The target is a CdiI immunity protein domain-containing protein: MDQSHLDVRLPPLWEEHRQAPFPGRFRGVNIAGVELILLDSYVAGLALSELSGGLDDDDIPTLWACITDLDKILPLIGDEYCRSYYARLRAIAGFIARGYLPSAI

The starting binder is a nanobody, numbered sequentially along its chain: QVQLVESGGGMVQPGGSLRLSCAASGFTFSNYLMSWVRRAPGKGPEWVSVIDFYRGYKSYADSVEGRFTISRDNAKNTLYLQMNSLKPEDTALYYCARRLDYSGVIGNVYWGQGTQVTVSS

In silico complex, binder last:
Amino acid sequence: MDQSHLDVRLPPLWEEHRQAPFPGRFRGVNIAGVELILLDSYVAGLALSELSGGLDDDDIPTLWACITDLDKILPLIGDEYCRSYYARLRAIAGFIARGYLPSAI
Amino acid sequence: QVQLVESGGGMVQPGGSLRLSCAASGFTFSNYLMSWVRRAPGKGPEWVSVIDFYRGYKSYADSVEGRFTISRDNAKNTLYLQMNSLKPEDTALYYCARRLDYSGVIGNVYWGQGTQVTVSS
């Protein structure tokens, strides 16, 4: 693979997530101003883009907004399955973000 | 180059129907949420509808819910808006957009030239 910024942990975690059922009773649920299924879809799109060649520069602010929202809502999710679903999304977003952190000096 | 080309607008009487199409190219259409936005005369942009690509999510502005239906065909890279029971207040230039502004962060939002919908007697 010629993408030096791709975190090698992303592909297997994304495959696990892709196969996991969405927590159905949380369709249309909003927590603290965050619509859960939209957040899932945005992170999924970023993961697919990263796996297929990397994010466009304009996707990067969206990634950071998603991470911010994941960090906001995760402590507020009581349901065990839903919390694990969004924790996996947070890990996925984190692996994507590693390729776009500012360079060390 | 990202390109979005809207079509299907026209003039109709109140209560009529139109179906808008948006042909997408220059990006992997099936990886993106897609939306419709409209701009009525003398007004700013108004969000109409959004559709995801993977969990079956659709959402509509209150003003159009129950009358408009968003859909997509990923094999044809095409977004659709079926507009029924049209009202004069639906008169606007309709744009398809790649991605909804998320959490107040403006991502890479590309617009076509728009397609005009005019609803009048």

Every structure here is modelled, and every effect on binding comes from a computed interface score rather than an experiment.

Q: Step 1 is N31F+R55G+N108F. Binder N31 rests on target L48, and binder N108 grazes target D58. Binder R55 forms a salt bridge with target D40 and hydrogen bonds to A20, R27 and Y85. What happens?

A: Predicted affinity is far lower, so the starting design stays. The variant has no reliable placement on the target. Losing the arginine's polar network is a plausible cause, though the swaps cannot be separated.

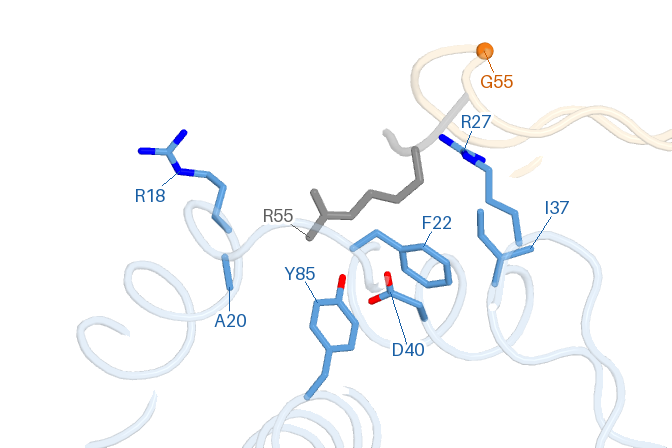
R55G near target I37, D40 and Y85, with the old side chain gray, the new residue orange and target residues blue. Dashes in these pictures mark polar contacts in a single prediction; a bond that most other predictions lack is treated as absent in the text.

Q: Step 2 is Y32H+Y54I+R55Y+V109S. Binder Y32 brushes target S49, D56 and D59, and binder Y54 meets target D40, S41 and A44. Binder R55 pairs with target D40, while binder V109 has no lasting partner. How does it fare?

A: It is superior by the score and becomes the best design so far. Binder Y55 hydrogen bonds to target D40 and Y85 and lies against F22 and I37, while binder I54 rests on target S41. The other new residues make only light contact. Tyrosine may suit this partly polar, partly greasy patch, but no swap can be credited alone.

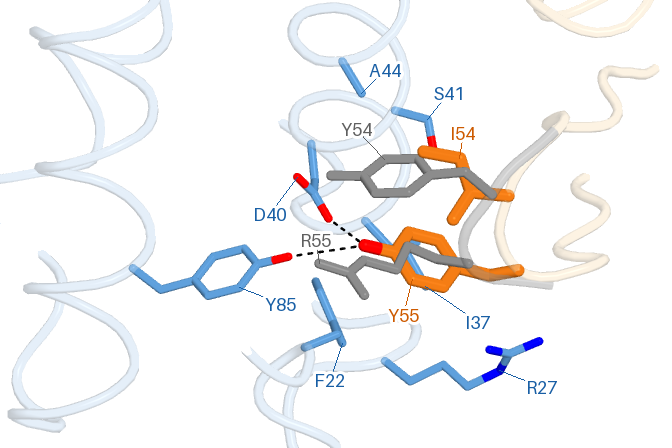
R55Y and Y54I beside target F22, I37, D40, S41 and Y85.

Q: In step 3, L33I+F53Y+I54V+Y110F, the old residues touch target S41 and Y42, the S41 to L48 helix face, S41, and D58, respectively. What do these conservative swaps do?

A: They are expected to reduce affinity greatly and are dropped. No dependable pose emerges to explain why, although an added hydroxyl at binder position 53 might crowd the helix.

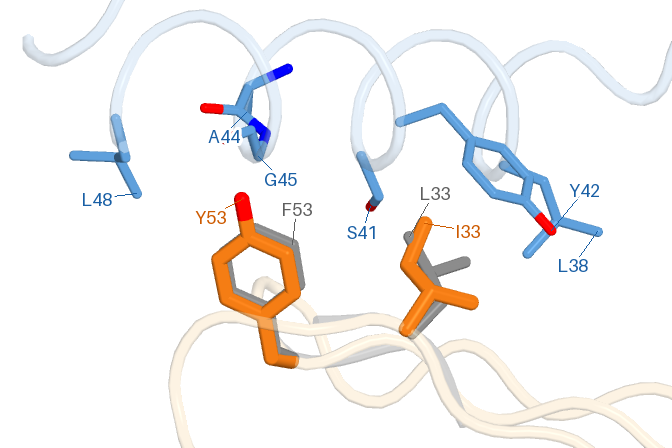
F53Y and L33I with target S41, Y42, A44, G45 and L48.

Q: Step 4 is Y57K+R98S+R99Y+D101N. Binder Y57 covers target I37 and L38 and hydrogen bonds to E35. Binder R98 pairs with target D56 and D59, and binder R99 and D101 touch target Y42, the latter faintly. What follows?

A: The variant is far inferior by the score and is discarded. Its position is uncertain, but removing both an aromatic contact and the salt bridges probably costs too much.

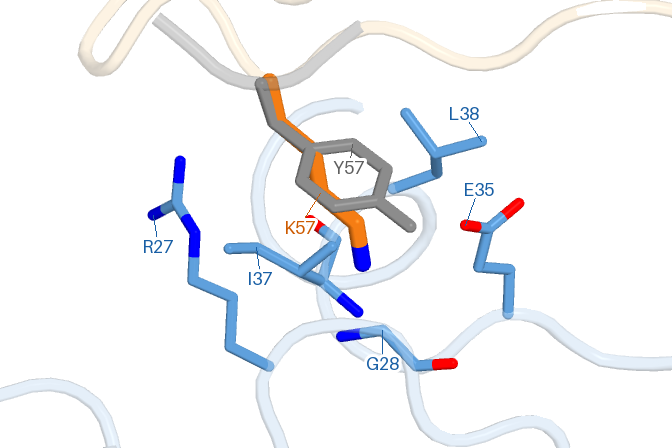
Y57K among target R27, G28, E35, I37 and L38.

Q: Step 5 is N31F+L33V+R99D+I106G. Binder N31 meets target L48, binder L33 and R99 both lean on target Y42, and binder I106 has no steady partner. Which way does the prediction move?

A: Predicted affinity falls steeply, and the set is not kept. With no trustworthy model of the complex, the contacts cannot identify the cause.

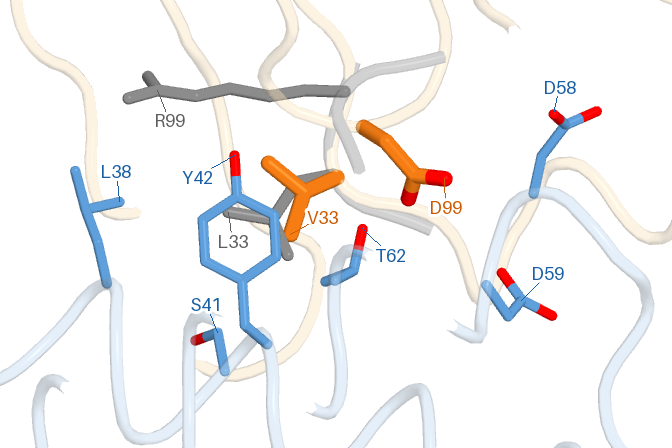
R99D and L33V near target S41, Y42, D58 and D59.

Q: Step 6 is L33I+I54L+L100N+D101Y. Binder L33 and I54 rest on target S41, binder L100 meets target D58, and binder D101 only skims target Y42. What is the result?

A: Predicted affinity is about the same, so the step 2 design stays. Binder Y101 settles among target L39, Y42, T62, A65 and C66 and hydrogen bonds to D69. However, binder L54 and N100 make little contact, and binder Y102 leaves target Y42. Gains and losses may cancel.

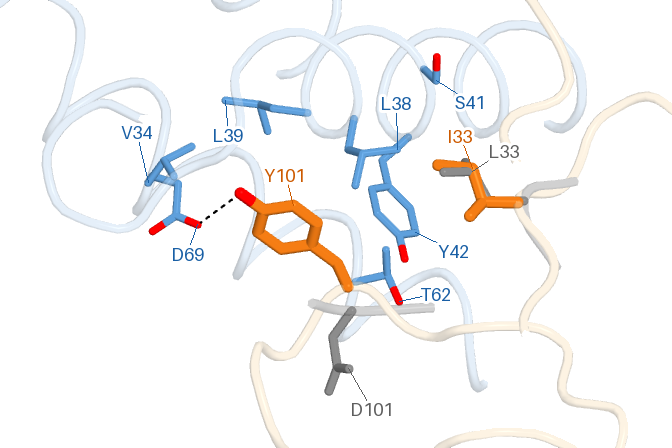
D101Y and L33I with target L38, L39, Y42, T62 and D69.

Q: Step 7 is L33V+F53N+D101Y. Binder L33 touches target S41 and Y42, binder F53 lies along target S41, A44, G45 and L48, and binder D101 grazes target Y42. How does this combination compare?

A: It is expected to enhance affinity and is carried forward. Binder Y101 occupies the same site as in step 6, again bonding to target D69. Binder V33 rests on target Y42, and binder N53 hydrogen bonds to the backbone of target S41. Tyrosine plausibly suits a greasy site with an acidic edge better than aspartate does, but step 6 shows that the accompanying swaps matter.

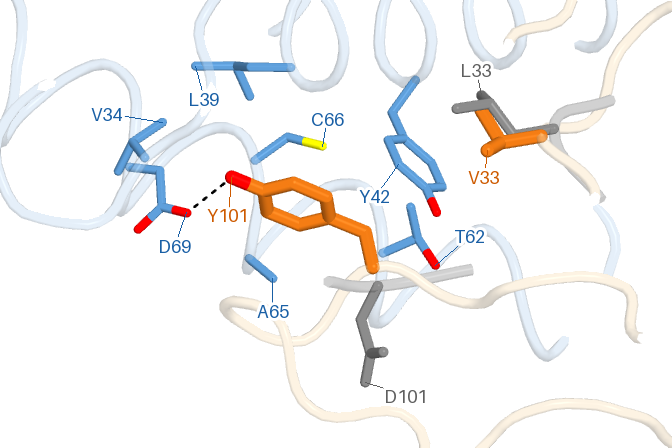
D101Y and L33V beside target L39, Y42, A65, C66 and D69.

Q: Step 8 is N31Y+N53F+Y57K+R99Q. The old residues hydrogen bond to target S49, S41, E35 and Y42, respectively, the last through the binder's backbone. Is the change expected to help or hurt?

A: It is expected to hurt badly and is rejected. Binder K57 forms a salt bridge with target E35 but no longer covers L38. Binder Y31 and F53 trade hydrogen bonds for packing, while binder Q99 keeps the backbone bond. The new contacts apparently cannot replace the old ones.

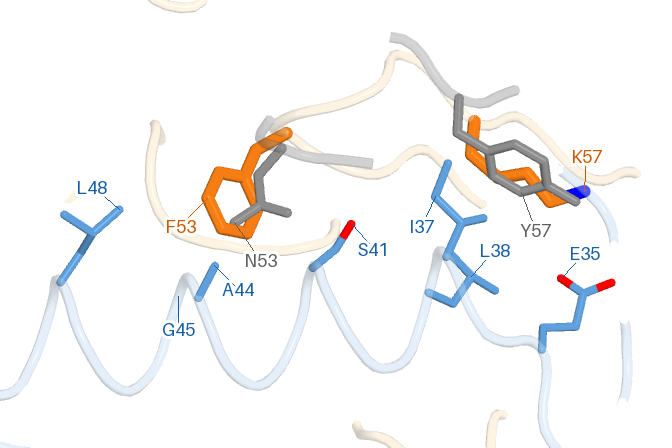
Y57K and N53F near target E35, I37, L38, S41 and A44.

Q: Step 9 is Y55R alone. Binder Y55 lies against target I37 and hydrogen bonds to D40 and Y85. What does restoring arginine do?

A: The two are roughly level by the score, and tyrosine stays. Binder R55 keeps the contacts with target I37 and Y85 and forms a salt bridge with D40. Either long hydrogen bond donor seems to serve, so R55Y need not explain the gain in step 2.

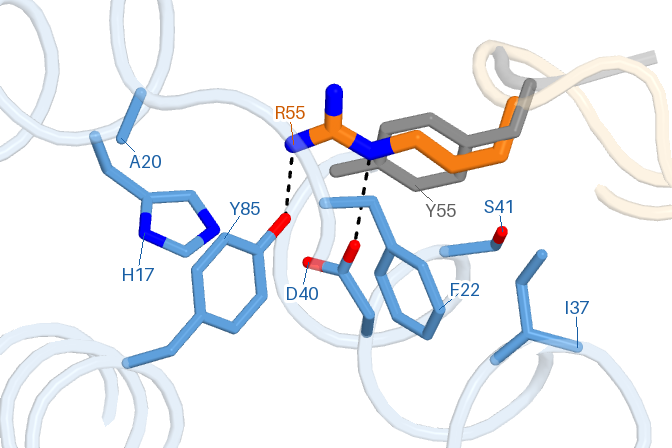
Y55R with target F22, I37, D40 and Y85.

Q: Step 10 is Y55F+G56W+Y57N. Binder Y55 bonds to target D40 and Y85, binder G56 brushes target R27, and binder Y57 spans target E35, I37 and L38. What comes of it?

A: Predicted affinity is much lower, so none is retained. No convincing pose is found. Phenylalanine lacks the bonding hydroxyl, asparagine offers less surface, and replacing glycine could strain the loop.

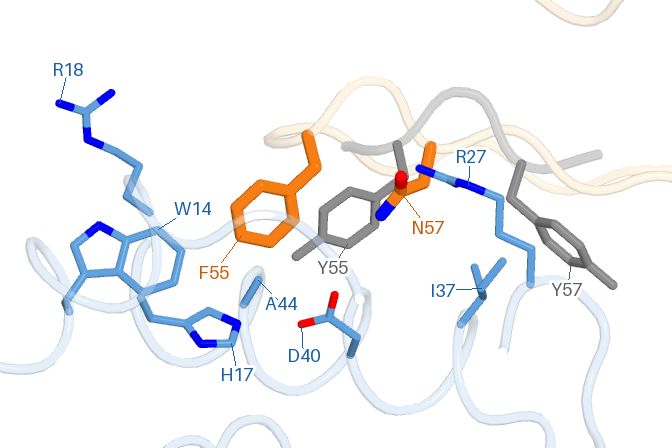
Y55F and Y57N with target H17, R27, I37 and D40.

Q: Step 11 is N31L. Binder N31, in CDR1, hydrogen bonds to target S49. How does a nonpolar residue of similar size perform?

A: It is inferior by the score, and asparagine remains. Binder L31 sits against target L48 and S49, but its side chain cannot hydrogen bond, and binder L100 loses touch with target D58. The polar contact appears worth more than the added packing.

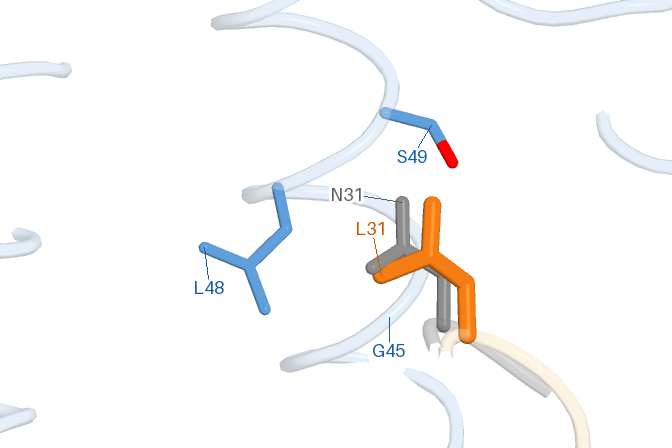
N31L beside target G45, L48 and S49.

Q: Step 12 is V33F+I54L+R99L+Y101R. Binder V33 and R99 contact target Y42, binder I54 touches target A44, and binder Y101 fills the site between target Y42 and D69. What is predicted?

A: A large loss of affinity is predicted, and the swaps are left behind. The complex cannot be modelled with confidence. Binder F33 may be too bulky, and arginine may fit the tyrosine's site poorly despite the nearby acid.

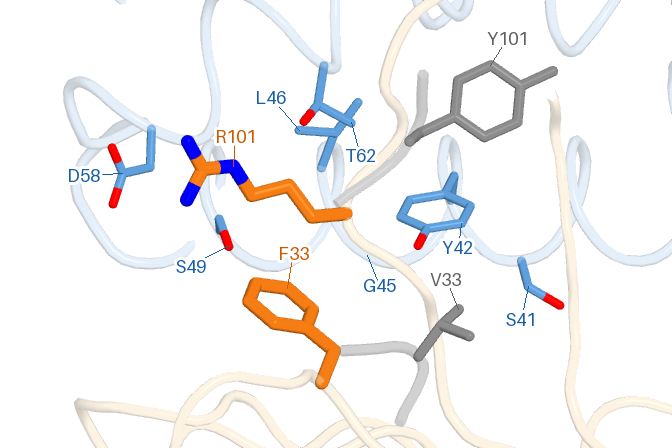
Y101R and V33F near target S41, Y42, G45 and T62.

Q: Step 13 is N53S+Y55R+R98Y. Binder N53 bonds to target S41, binder Y55 to target D40 and Y85, and binder R98 forms salt bridges with target D56 and D59. Where does the variant land?

A: By the score, it is far inferior to the best design so far, which stays. The binder shifts, its Y98 finds no stable partner, and its R99 takes over the salt bridges. Binder Y57 loses target E35 and L38. Since Y55R alone is neutral, R98Y or N53S is the likelier cause.

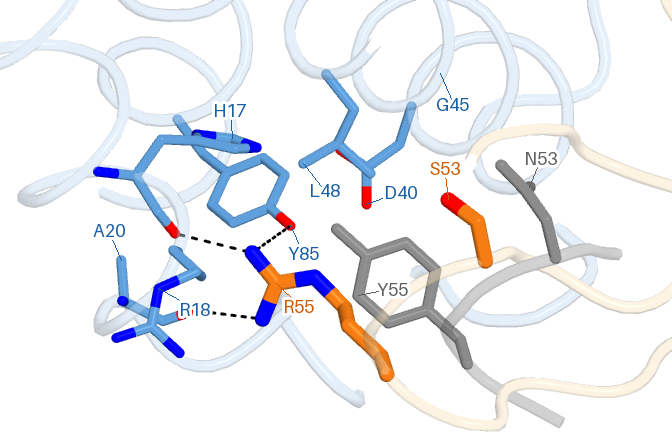
Y55R and N53S with target H17, A20, D40, L48 and Y85.

Q: Step 14 is N31M+Y57D+L100T. Binder N31 bonds to target S49, binder Y57 covers target E35, I37 and L38, and binder L100 rests on target D58. What is the effect?

A: The set is expected to reduce affinity sharply and is dropped. In a shifted pose, binder D57 pairs with target R27, binder M31 meets target G45, L46 and D59, and binder Y55 loses target I37 and Y85. Aspartate may be repelled by target E35 and is a poor cover for nonpolar residues.

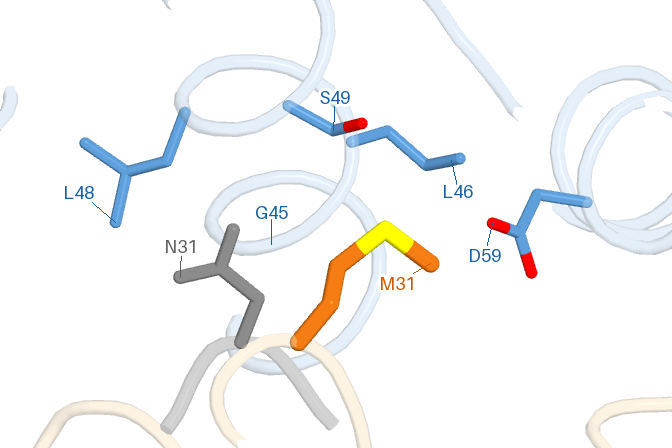
N31M among target G45, L46, L48, S49 and D59.

Q: Step 15 is Y55R+R99G+S103G. Binder Y55 bonds to target D40 and Y85, binder R99 uses its backbone to bond to target Y42, and binder S103 has no regular contact. How does it compare?

A: Predicted affinity hardly changes, and the step 7 design stays. Binder R55 again pairs with target D40, and binder G99 preserves the backbone bond while nearby packing rearranges. This suggests that the arginine side chain at binder position 99 contributes little.

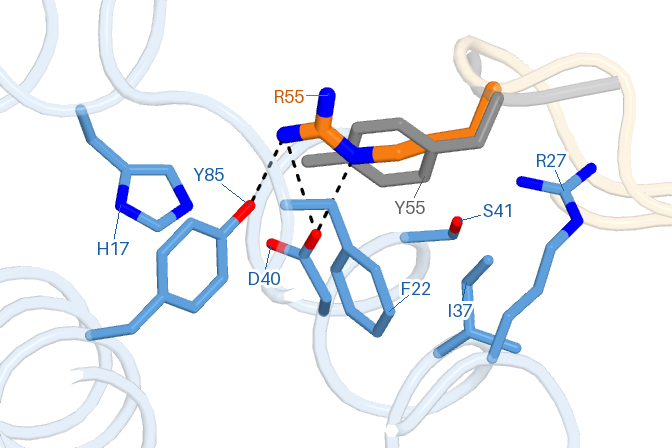
Y55R beside target R27, I37, D40 and Y85.

Q: Step 16 is V33L+Y57H+Y102F. The old residues touch target Y42, the patch formed by E35, I37 and L38, and P61, respectively. What do these related side chains do?

A: They are expected to hurt considerably and are not adopted. No reliable pose results. Histidine may fail to match tyrosine's reach to target E35, but the other swaps could contribute.

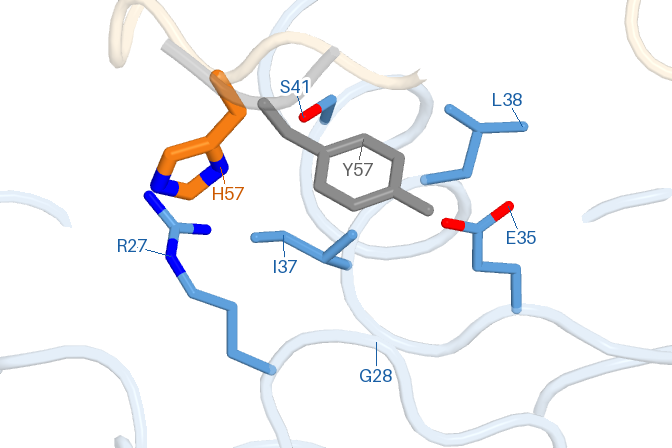
Y57H near target R27, E35, I37 and L38.

Q: Step 17 is Y57I+Y101F+Y110R. These binder tyrosines each combine packing with a hydrogen bond, to target E35, D69 and D58, respectively. What happens when all are replaced?

A: Predicted affinity is far lower, so the tyrosines stay. The binder moves, leaving its I57 on target I37 and its F101 just brushing target Y42. Binder R110 gains a salt bridge with target D58, which seemingly cannot offset the lost bonds and packing.

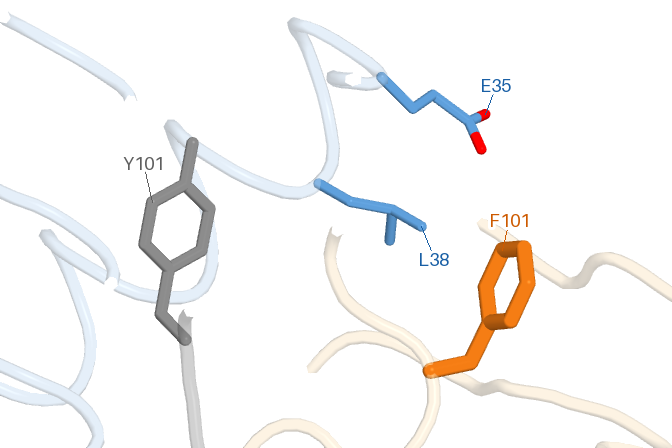
Y101F with target E35 and L38.

Q: Step 18 is R99D alone. Binder R99 reaches target Y42 through a backbone hydrogen bond. What does reversing the charge do?

A: Predicted affinity is higher, making this the best design so far. Binder D99 both hydrogen bonds to target Y42 and lies against it, while binder V33 and I54 gain contact with target S41. A short acceptor may fit beside the target's tyrosine better than a long arginine. The loss in step 5, which includes R99D, therefore probably reflects the other swaps or the different background.

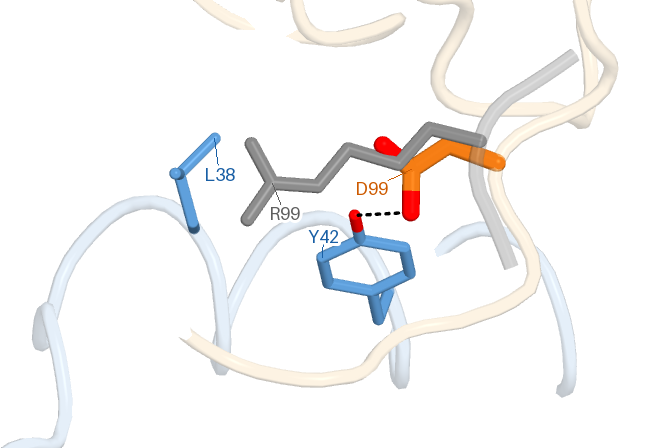
R99D beside target L38 and Y42.

Q: Step 19 is D52L. Binder D52, in CDR2, sits against target S41 and hydrogen bonds to it. How does leucine fare?

A: It is far inferior by the score, and aspartate is kept. The variant has no dependable placement. Leucine's side chain cannot accept the serine's hydrogen bond and may crowd the site or disturb the loop.

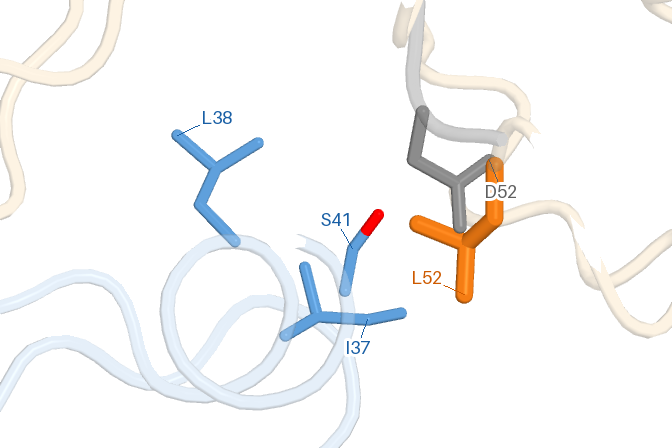
D52L near target I37, L38 and S41.

The best design overall comes from step 18. It carries Y32H+L33V+F53N+Y54I+R55Y+R99D+D101Y+V109S, and its predicted affinity is far higher than that of the start, with a confidently modelled interface.

Its sequence is: QVQLVESGGGMVQPGGSLRLSCAASGFTFSNHVMSWVRRAPGKGPEWVSVIDNIYGYKSYADSVEGRFTISRDNAKNTLYLQMNSLKPEDTALYYCARDLYYSGVIGNSYWGQGTQVTVSS

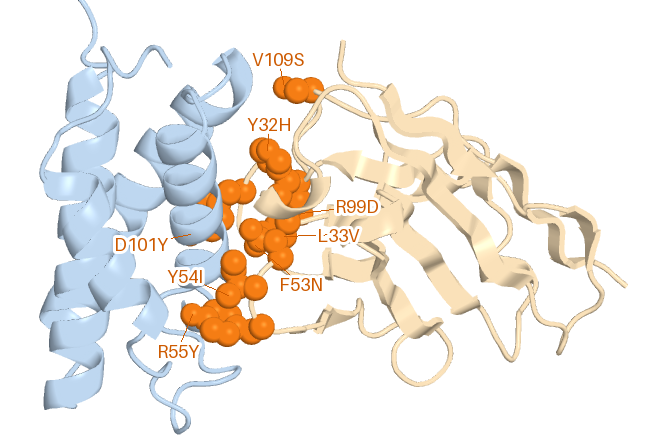
The whole final complex, with the target pale blue, the binder pale orange and side chains that differ from the start as orange spheres.

The predictions favor a binder that covers this target's nonpolar patches while hydrogen bonding to the acids beside them. Binder Y57 does this at target I37, L38 and E35, and binder Y101 at target L39, Y42, A65, C66 and D69. Binder position 55 can use tyrosine or arginine to reach target D40 and Y85. At the acidic edge, binder R98 pairs with target D56 and D59, while binder S109 and Y110 bond to target D58.

Single swaps give the clearest evidence, and they favor short polar side chains along the central helix: binder D52 at target S41, binder D99 at target Y42, and binder N31 at target S49. Compact nonpolar residues, binder V33 and I54, pack alongside them.

The predictions argue against leucine at binder positions 31 and 52. Every variant that gives up binder Y57, R98 or Y101, or the side-chain donor at position 55, also has far lower predicted affinity, though those swaps always come with others. A new salt bridge elsewhere should not be assumed to make up for a lost tyrosine contact.